The surface this binder is to cover, on a DUF937 domain-containing protein, is mostly helical, with loops alongside and a mix of charged, polar and hydrophobic side chains.

Target sequence: MFEKLFMLVKNNAGTAVIDNPAIPVKYHEAVINEASSSIIEVLKNQLETGKVKDLIKFFQFSGIYNNSLVTSIINKFANKLNNFYGIEPASAMLAANSLITPVMEELVKESKDAKNTDFGLSNFISKLSGNRTDMSGLVNQMMVA

Starting minibinder, 66 residues: DEDIEAAAARFFRQVKEAPSKKAARNLIENFWVMYLGGYEDEFNDEIEAEVLEFLERAEERALARQ

Predicted complex (target, then binder):
């Protein structure tokens, strides 16, 4: 599951990371790991703070530009780039915007693919919760309503 | 479907190349959150040491396969 998210991030990292002179070559793969972690951390926090409905709405309505969830991911990732890798704040924010936005678009697209069980919304949320409760049934009910 | 072993080896390599102890600790915490169910406890020095040991053993196993 989350390794497939890492690959999704890596496949979108060309302009934002690989060809980005503000990000030292020696840190490219670590930065891709940071982007993957930032996505997972923010999405898990939605579940842990009881905001499952907001998470479902994000995936259902495809309004990822100007979405507060995507903005939170971008900010978290940009802060990690600055705080841990010394990347100048404006450059970190530009890289985060350039990478996170297309990754989240692709993730939403993958979640709607009927044959893609790895990123299907109910399965994805179940994995984010650590499989503690069968969330897939609850999520499917929320999606119909 | 990528298994935890390959991810652990990748993370350990990045931990070794991290630009600071703060960056290394962040990478270890990232692995814990993503792969080891870091949901309910606060990350701390004891957890960091346990996760780092897990990462190191995964790299040792990966090298033994070469």
């Amino acid at each position: 599951m989350f390794e497939k998210l890492f690959m999704l991030v890596k496949n979108n990292a060309g302009t934002a990371v690989i060809d980005n002179p503000a990000i030292p070559v020696k840190y490219h793969e670590a930065v891709i790991n940071e982007a993957s972690s930032s996505i997972i951390e923010v999405l898990k926090n939605q579940l842990e703070t009881g905001k499952v409905k907001d998470l479902i709405k994000f995936f259902q309505f495809s309004g990822i530009y100007n979405n507060s969830l995507v903005t939170s991911i971008i900010n978290k990732f940009a802060n990690k780039l600055n705080n841990f890798y010394g990347i100048e704040p404006a450059s970190a924010m530009l890289a985060a915007n350039s990478l996170i936005t297309p990754v989240m678009e692709e993730l939403v697209k993958e979640s709607k693919d009927a044959k893609n069980t790895d990123f299907g919304l109910s399965n994805f949320i179940s994995k984010l919760s650590g499989n503690r409760t069968d969330m897939s049934g609850l999520v499917n009910q929320m999606m119909v309503a | 479907d990528e298994d935890i072993e390959a991810a652990a080896a990748r993370f350990f390599r990045q931990v070794k190349e991290a630009p600071s102890k703060k960056a290394a600790r962040n990478l270890i915490e990232n692995f814990w959150v993503m792969y080891l169910g870091g949901y309910e406890d606060e990350f701390n020095d004891e957890i960091e040491a346990e996760v780092l040991e897990f990462l190191e053993r995964a790299e040792e196993r990966a090298l033994a396969r070469q």

All structures and outcomes here are computed predictions, and none comes from an experiment. Each variant is made from the current lead, the best design so far, and compared with it. The first lead is the starting design, which has no reliable placement on the target. Residues belong to the binder unless marked as the target's.

## Loop position 19

Is predicted binding diminished in the P19Y variant? Yes, it is. Tyrosine replaces a rigid loop proline, but neither design has a dependable pose, so contacts cannot explain the decline.

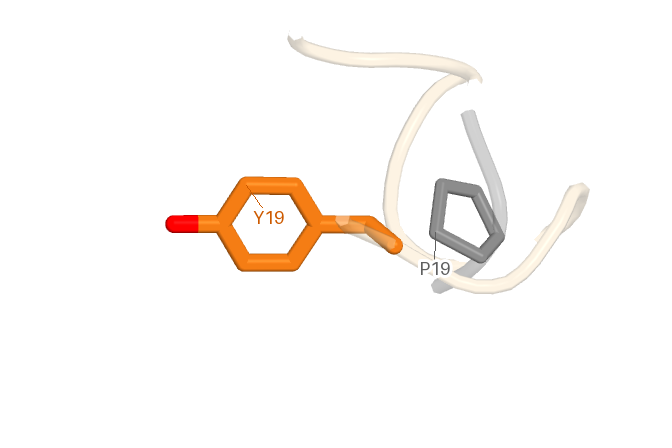
P19Y, with the old binder laid onto the new pose, the old side chain gray and the new one orange; target residues, blue in close-ups, are too distant to draw. Throughout, dashed lines are the polar contacts of just the one model drawn; the description keeps to bonds found in a majority of the models.

## Positions 19, 30 and 35

With P19I/N30W/Y35W, would you expect a stronger or weaker binder? Weaker, by prediction. Isoleucine in the loop and two bulky tryptophans in helix 2 leave the placement uncertain, and no single swap can be blamed.

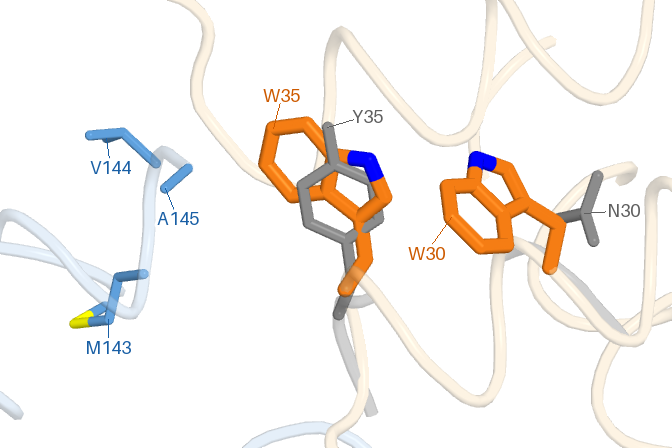
N30W and Y35W near target M143, V144 and A145, with the old binder laid onto the new pose.

## A longer amide at 26

Is N26Q a poorer binder than the current lead? Yes, it is modelled as poorer. This helix 2 side chain grows by one carbon, with no trustworthy pose to show why that matters. The starting design remains the lead.

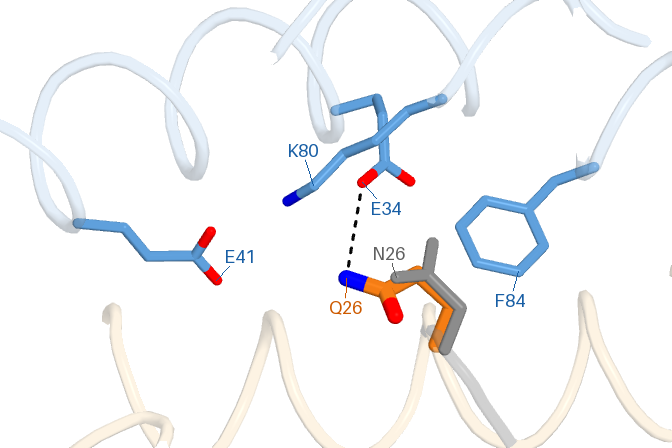
N26Q with target E34, E41, K80 and F84.

## Methionine at 14

Does Q14M leave binding unchanged? No, predicted binding rises sharply. The binder now takes a definite pose, with M14 in helix 1 resting against target E29, A30 and N33. A flexible, nonpolar side chain probably suits the alanine and the carbon stems of its neighbours better than an amide does. Q14M is carried forward.

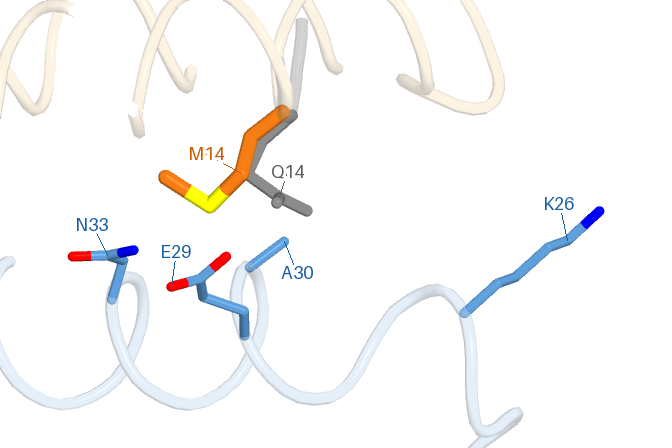
Q14M with target K26, E29, A30 and N33.

## Methionine at 11

Following F11M, how does the binder compare with the current lead? It is predicted to bind far better. In helix 1, F11 lies against target N33, whereas M11 only grazes it. N30 gains a hydrogen bond to target N33, and M34 gains a backbone hydrogen bond with target F2 while leaving target I40. Removing the ring may let helix 2 settle. F11M is kept.

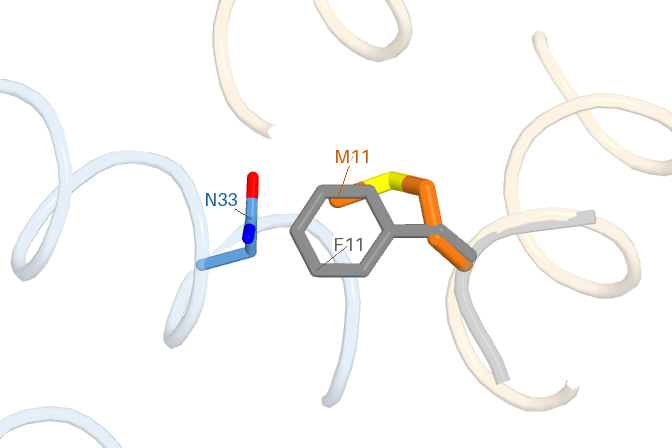
F11M beside target N33.

## Glutamate at 37

Is G37E an upgrade over the current lead? No, it is a predicted downgrade. The loop glycine lightly brushes target K44, G130 and R132. Glutamate contacts target G130 and hydrogen-bonds to target N131, but the backbone bond between M34 and target F2 disappears, perhaps outweighing those gains.

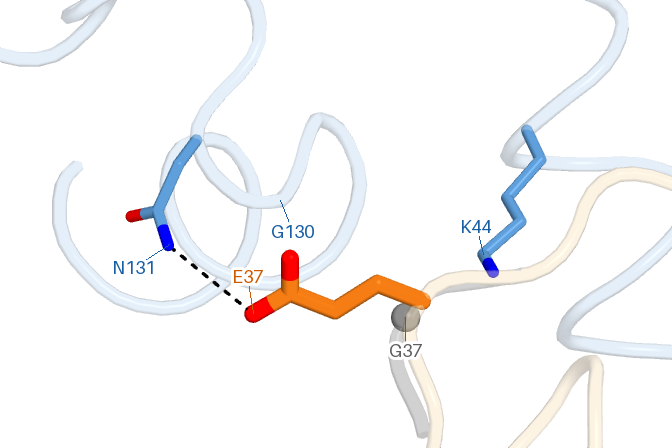
G37E with target K44, G130 and N131.

## Leucine at 22

Is binding diminished in the K22L variant? No, the prediction is about the same. Both residues lean on target F84 from helix 2, suggesting that lysine's carbon chain already supplies the nonpolar contact. The lead keeps K22.

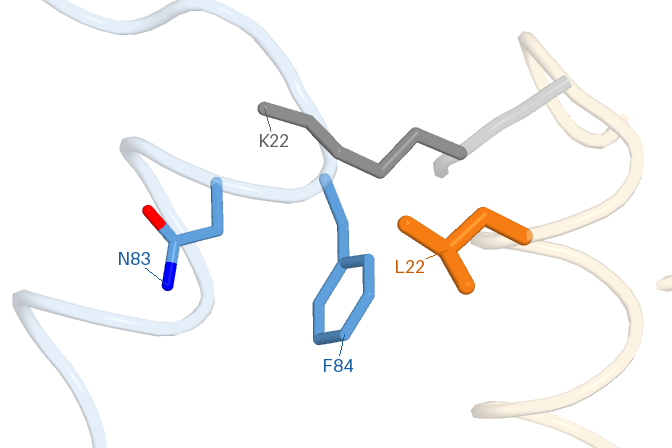
K22L beside target N83 and F84.

## Positions 1, 2 and 42

Would D1T/E2N/E42K make a stronger or weaker binder? A much weaker one is predicted. The two N-terminal positions have no lasting target contact before or after. In the loop, E42 forms a salt bridge with target R132 that lysine cannot replace. That is the likeliest cause, though the swaps are not tested separately.

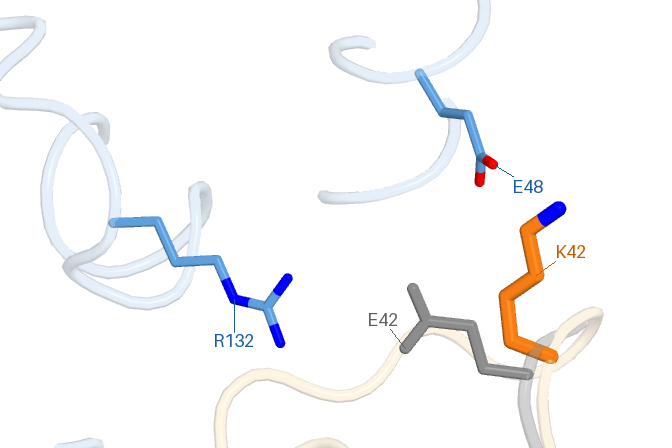
E42K with target E48 and R132.

## Lysine at 34

Is M34K a poorer binder than the current lead? Yes, far poorer in the prediction. M34 in helix 2 sits against target S36 and S37 and shares a backbone bond with target F2. Lysine touches target F2 and I40 and hydrogen-bonds to target N33 and S36, while R10 gains a salt bridge to target E29. However, the backbone bond goes, as do N30's bonds to target N33 and S37. The new charge appears to disrupt an existing network.

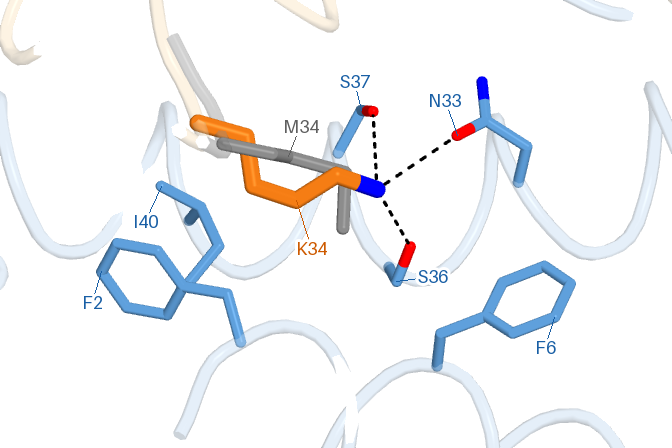
M34K among target F2, F6, N33, S36, S37 and I40.

## Leucine at 23

Does A23L leave binding unchanged? No, computed binding goes down. This helix 2 position trades contact with target F84 for target Y27 and Y85. K22 and N26 gain hydrogen bonds, but P19 leaves target Y85 and N30 loses its bonds to target N33 and K80. The extra bulk may shift the helix.

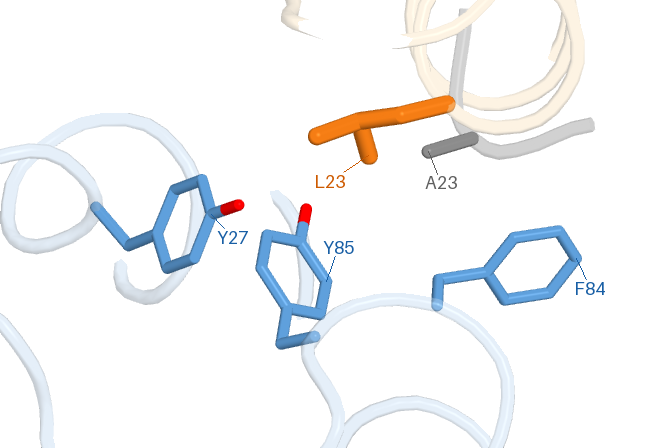
A23L with target Y27, F84 and Y85.

## Positions 12, 17 and 29

Following F12Y/E17N/E29M, how does the binder compare with the current lead? It is predicted to bind better. In helix 1, position 12 makes no steady contact either way, while position 17 goes from skimming target Y27 to hydrogen-bonding with the backbone of target K26.

In helix 2, M29 rests on target E41, which the former glutamate probably repels. N26 also gains a bond to target K80, and V33 meets target I40. This variant alone cannot divide the credit, and all three swaps are carried forward.

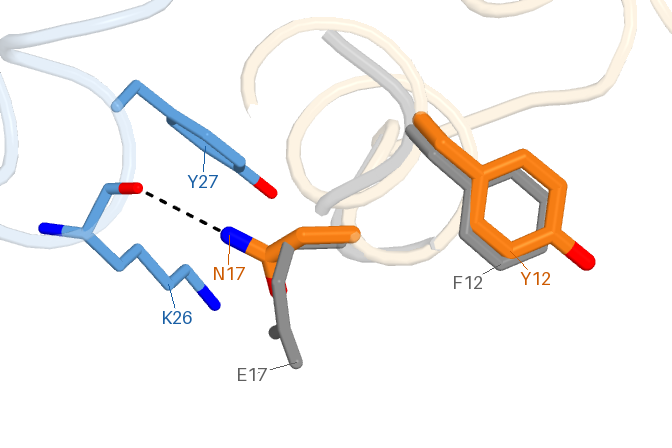
E17N and F12Y, with target K26 and Y27.

## Histidine at 34

Is M34H an upgrade? No, it is a large predicted downgrade. Histidine lies against target S37 and I40 but lacks methionine's backbone bond with target F2. N26, V33 and Y39 lose contacts with target K80, I40 and L128, respectively. Like lysine, the polar ring seems a poor substitute for a pliable, nonpolar chain.

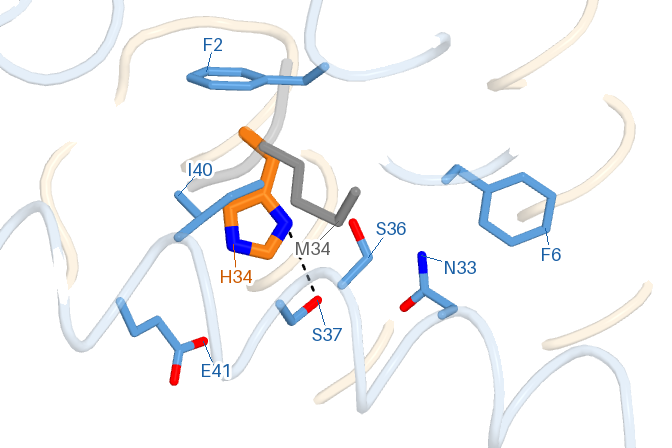
M34H among target F2, S36, S37, I40 and their neighbours.

## A longer amide at 30

Is binding diminished in the N30Q variant? Yes, predicted binding falls steeply. From helix 2, N30 hydrogen-bonds to target N33, E34, S37 and K80. Glutamine keeps all but the last, while N17, N26 and V33 lose contacts with target K26, K80 and I40, respectively. Its extra length plausibly nudges the surrounding interface out of place.

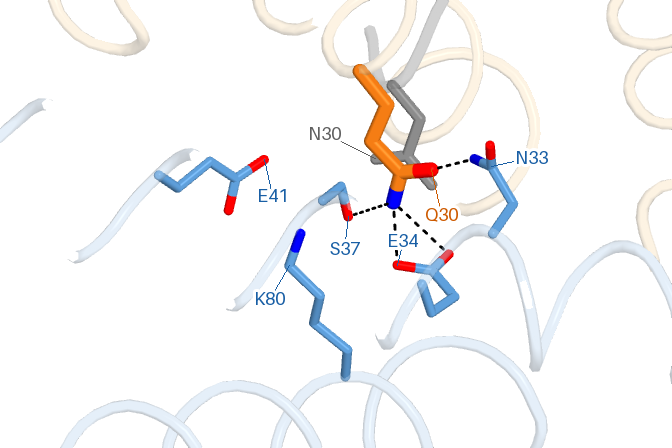
N30Q with target N33, E34, S37, E41 and K80.

## Phenylalanine at 13

Would you call R13F a stronger or weaker binder? Neither, as predicted binding is comparable. This helix 1 position has no persistent target contact with either side chain. N17's bond to target K26 and Y39's contact with target S129 lapse at no evident cost. The lead keeps R13.

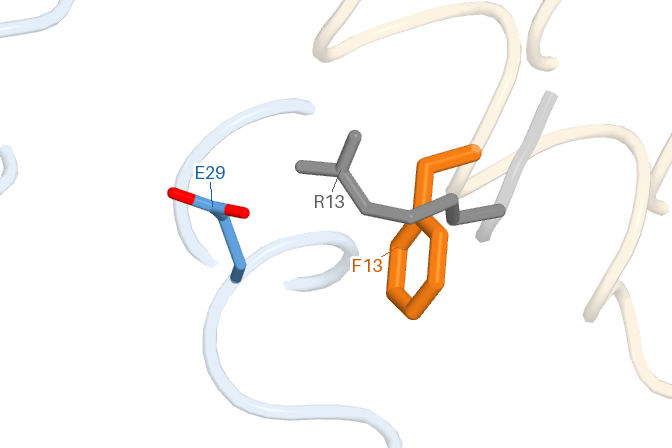
R13F with target E29.

## Positions 10, 35 and 40

Is R10A/Y35R/E40I a poorer binder than the current lead? Yes, it is computed to be poorer. In helix 1, alanine gives up R10's salt bridge to target E3 and its packing against target F6 and E29. In helix 2, R35 replaces tyrosine's hydrogen bond to target E3 with a salt bridge and touches target F6.

In the loop, isoleucine replaces a like charge near target E41 with a packing contact but forfeits a salt bridge to target K76. Other contacts shift too, so the cause cannot be pinned on one swap.

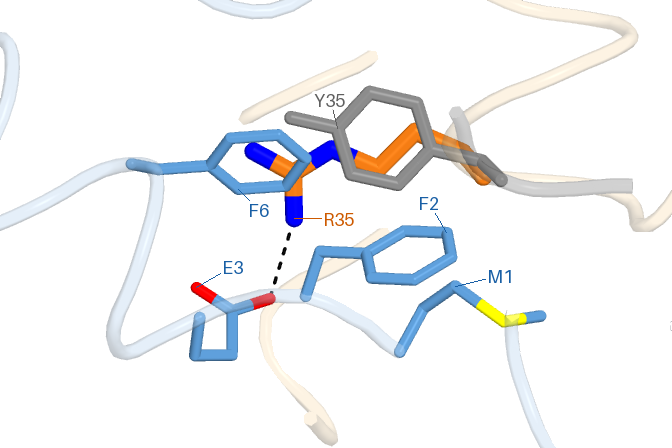
Y35R with target M1, F2, E3 and F6.

## Lysine at 29

Does M29K leave binding unchanged? Yes, the prediction is essentially level. Lysine turns packing against target E41 into a salt bridge, but sits near the positive target K80, which loses its bonds to N26 and N30. With G37, Y39 and E40 adding loop contacts, gains and losses may cancel. M29 stays.

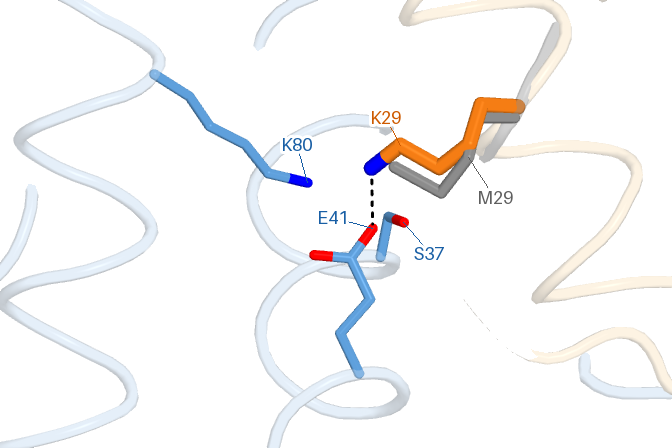
M29K with target S37, E41 and K80.

## Positions 27, 34 and 37

Following L27R/M34S/G37D, how does the binder compare with the current lead? It is predicted to bind far worse and can no longer be placed reliably. In the lead, L27 in helix 2 skims target A30, N33, E34 and Y85, M34 bonds to target F2, and G37's backbone bonds to target R132. Earlier swaps at 34 and 37 make both suspects, but neither is isolated here.

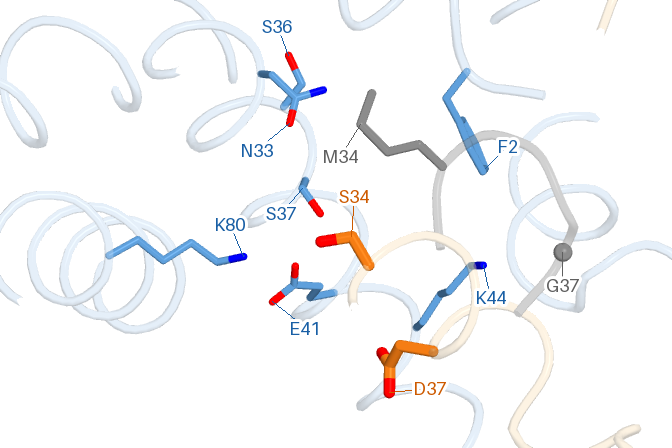
M34S and G37D laid onto the earlier pose, with target residues including F2, S36, S37 and K44.

## Histidine at 14

Is M14H an upgrade? No, it is a modelled downgrade. Histidine still contacts target E29 and A30 and adds a hydrogen bond to the former, but no longer covers target N33. N17 and Y39 also lose contacts. As with the original glutamine, a polar side chain seems to fit this patch less well than methionine.

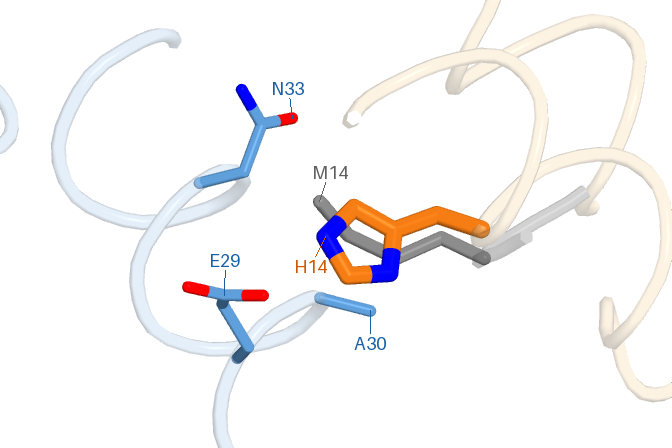
M14H with target E29, A30 and N33.

## Glutamate at 29

Is binding diminished in the M29E variant? Yes, predicted binding is greatly diminished. Restoring glutamate removes this position's contact with target E41, along with N26's bond to target K80 and V33's contact with target I40, although E40 now touches target E41. This reversal isolates position 29 as important within the earlier triple swap. Since methionine and lysine both serve, repulsion from target E41 is a reasonable explanation.

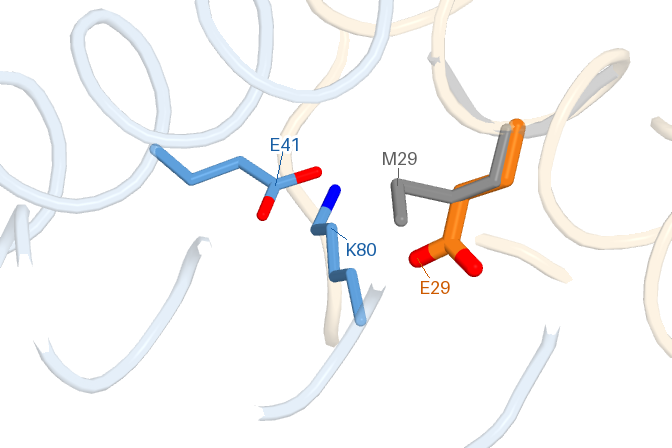
M29E with target E41 and K80.

## What does this target want from a binder?

The best design overall carries F11M/F12Y/Q14M/E17N/E29M. It has a confidently modelled interface and is predicted to bind far better than the start.

Final sequence: DEDIEAAAARMYRMVKNAPSKKAARNLIMNFWVMYLGGYEDEFNDEIEAEVLEFLERAEERALARQ

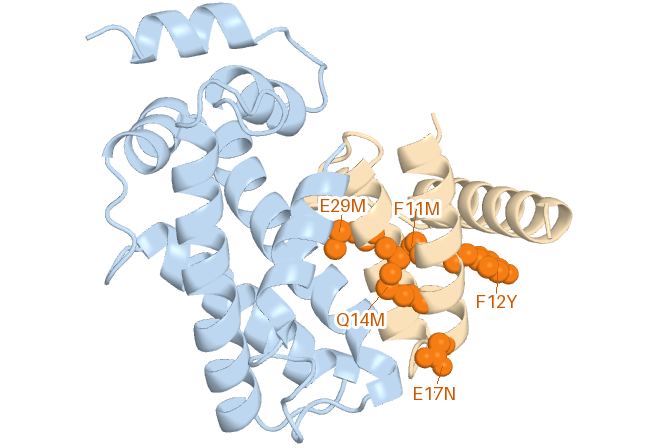
The final complex, with the target pale blue, the binder pale orange and side chains that differ from the start as orange spheres.

In helix 1, the predictions favor methionine at 14 to cover target E29, A30 and N33, and methionine over phenylalanine at 11. In helix 2, they favor a small residue at 23 beside target F84, a short amide at 30 for hydrogen bonding, and methionine at 34 against target S36 and S37, its backbone paired with target F2. Position 29 accepts methionine or lysine opposite target E41, and position 22 accepts lysine or leucine.

Around this core, the favored design keeps glycine at 37 and salt bridges from R10, E40 and E42 to target E3, K76 and R132, respectively, though none of those bridges is tested alone. The predictions argue against glutamate at 29 or 37, added bulk at 23 or 30, and polar replacements at 14 or 34, even when these bring new hydrogen bonds.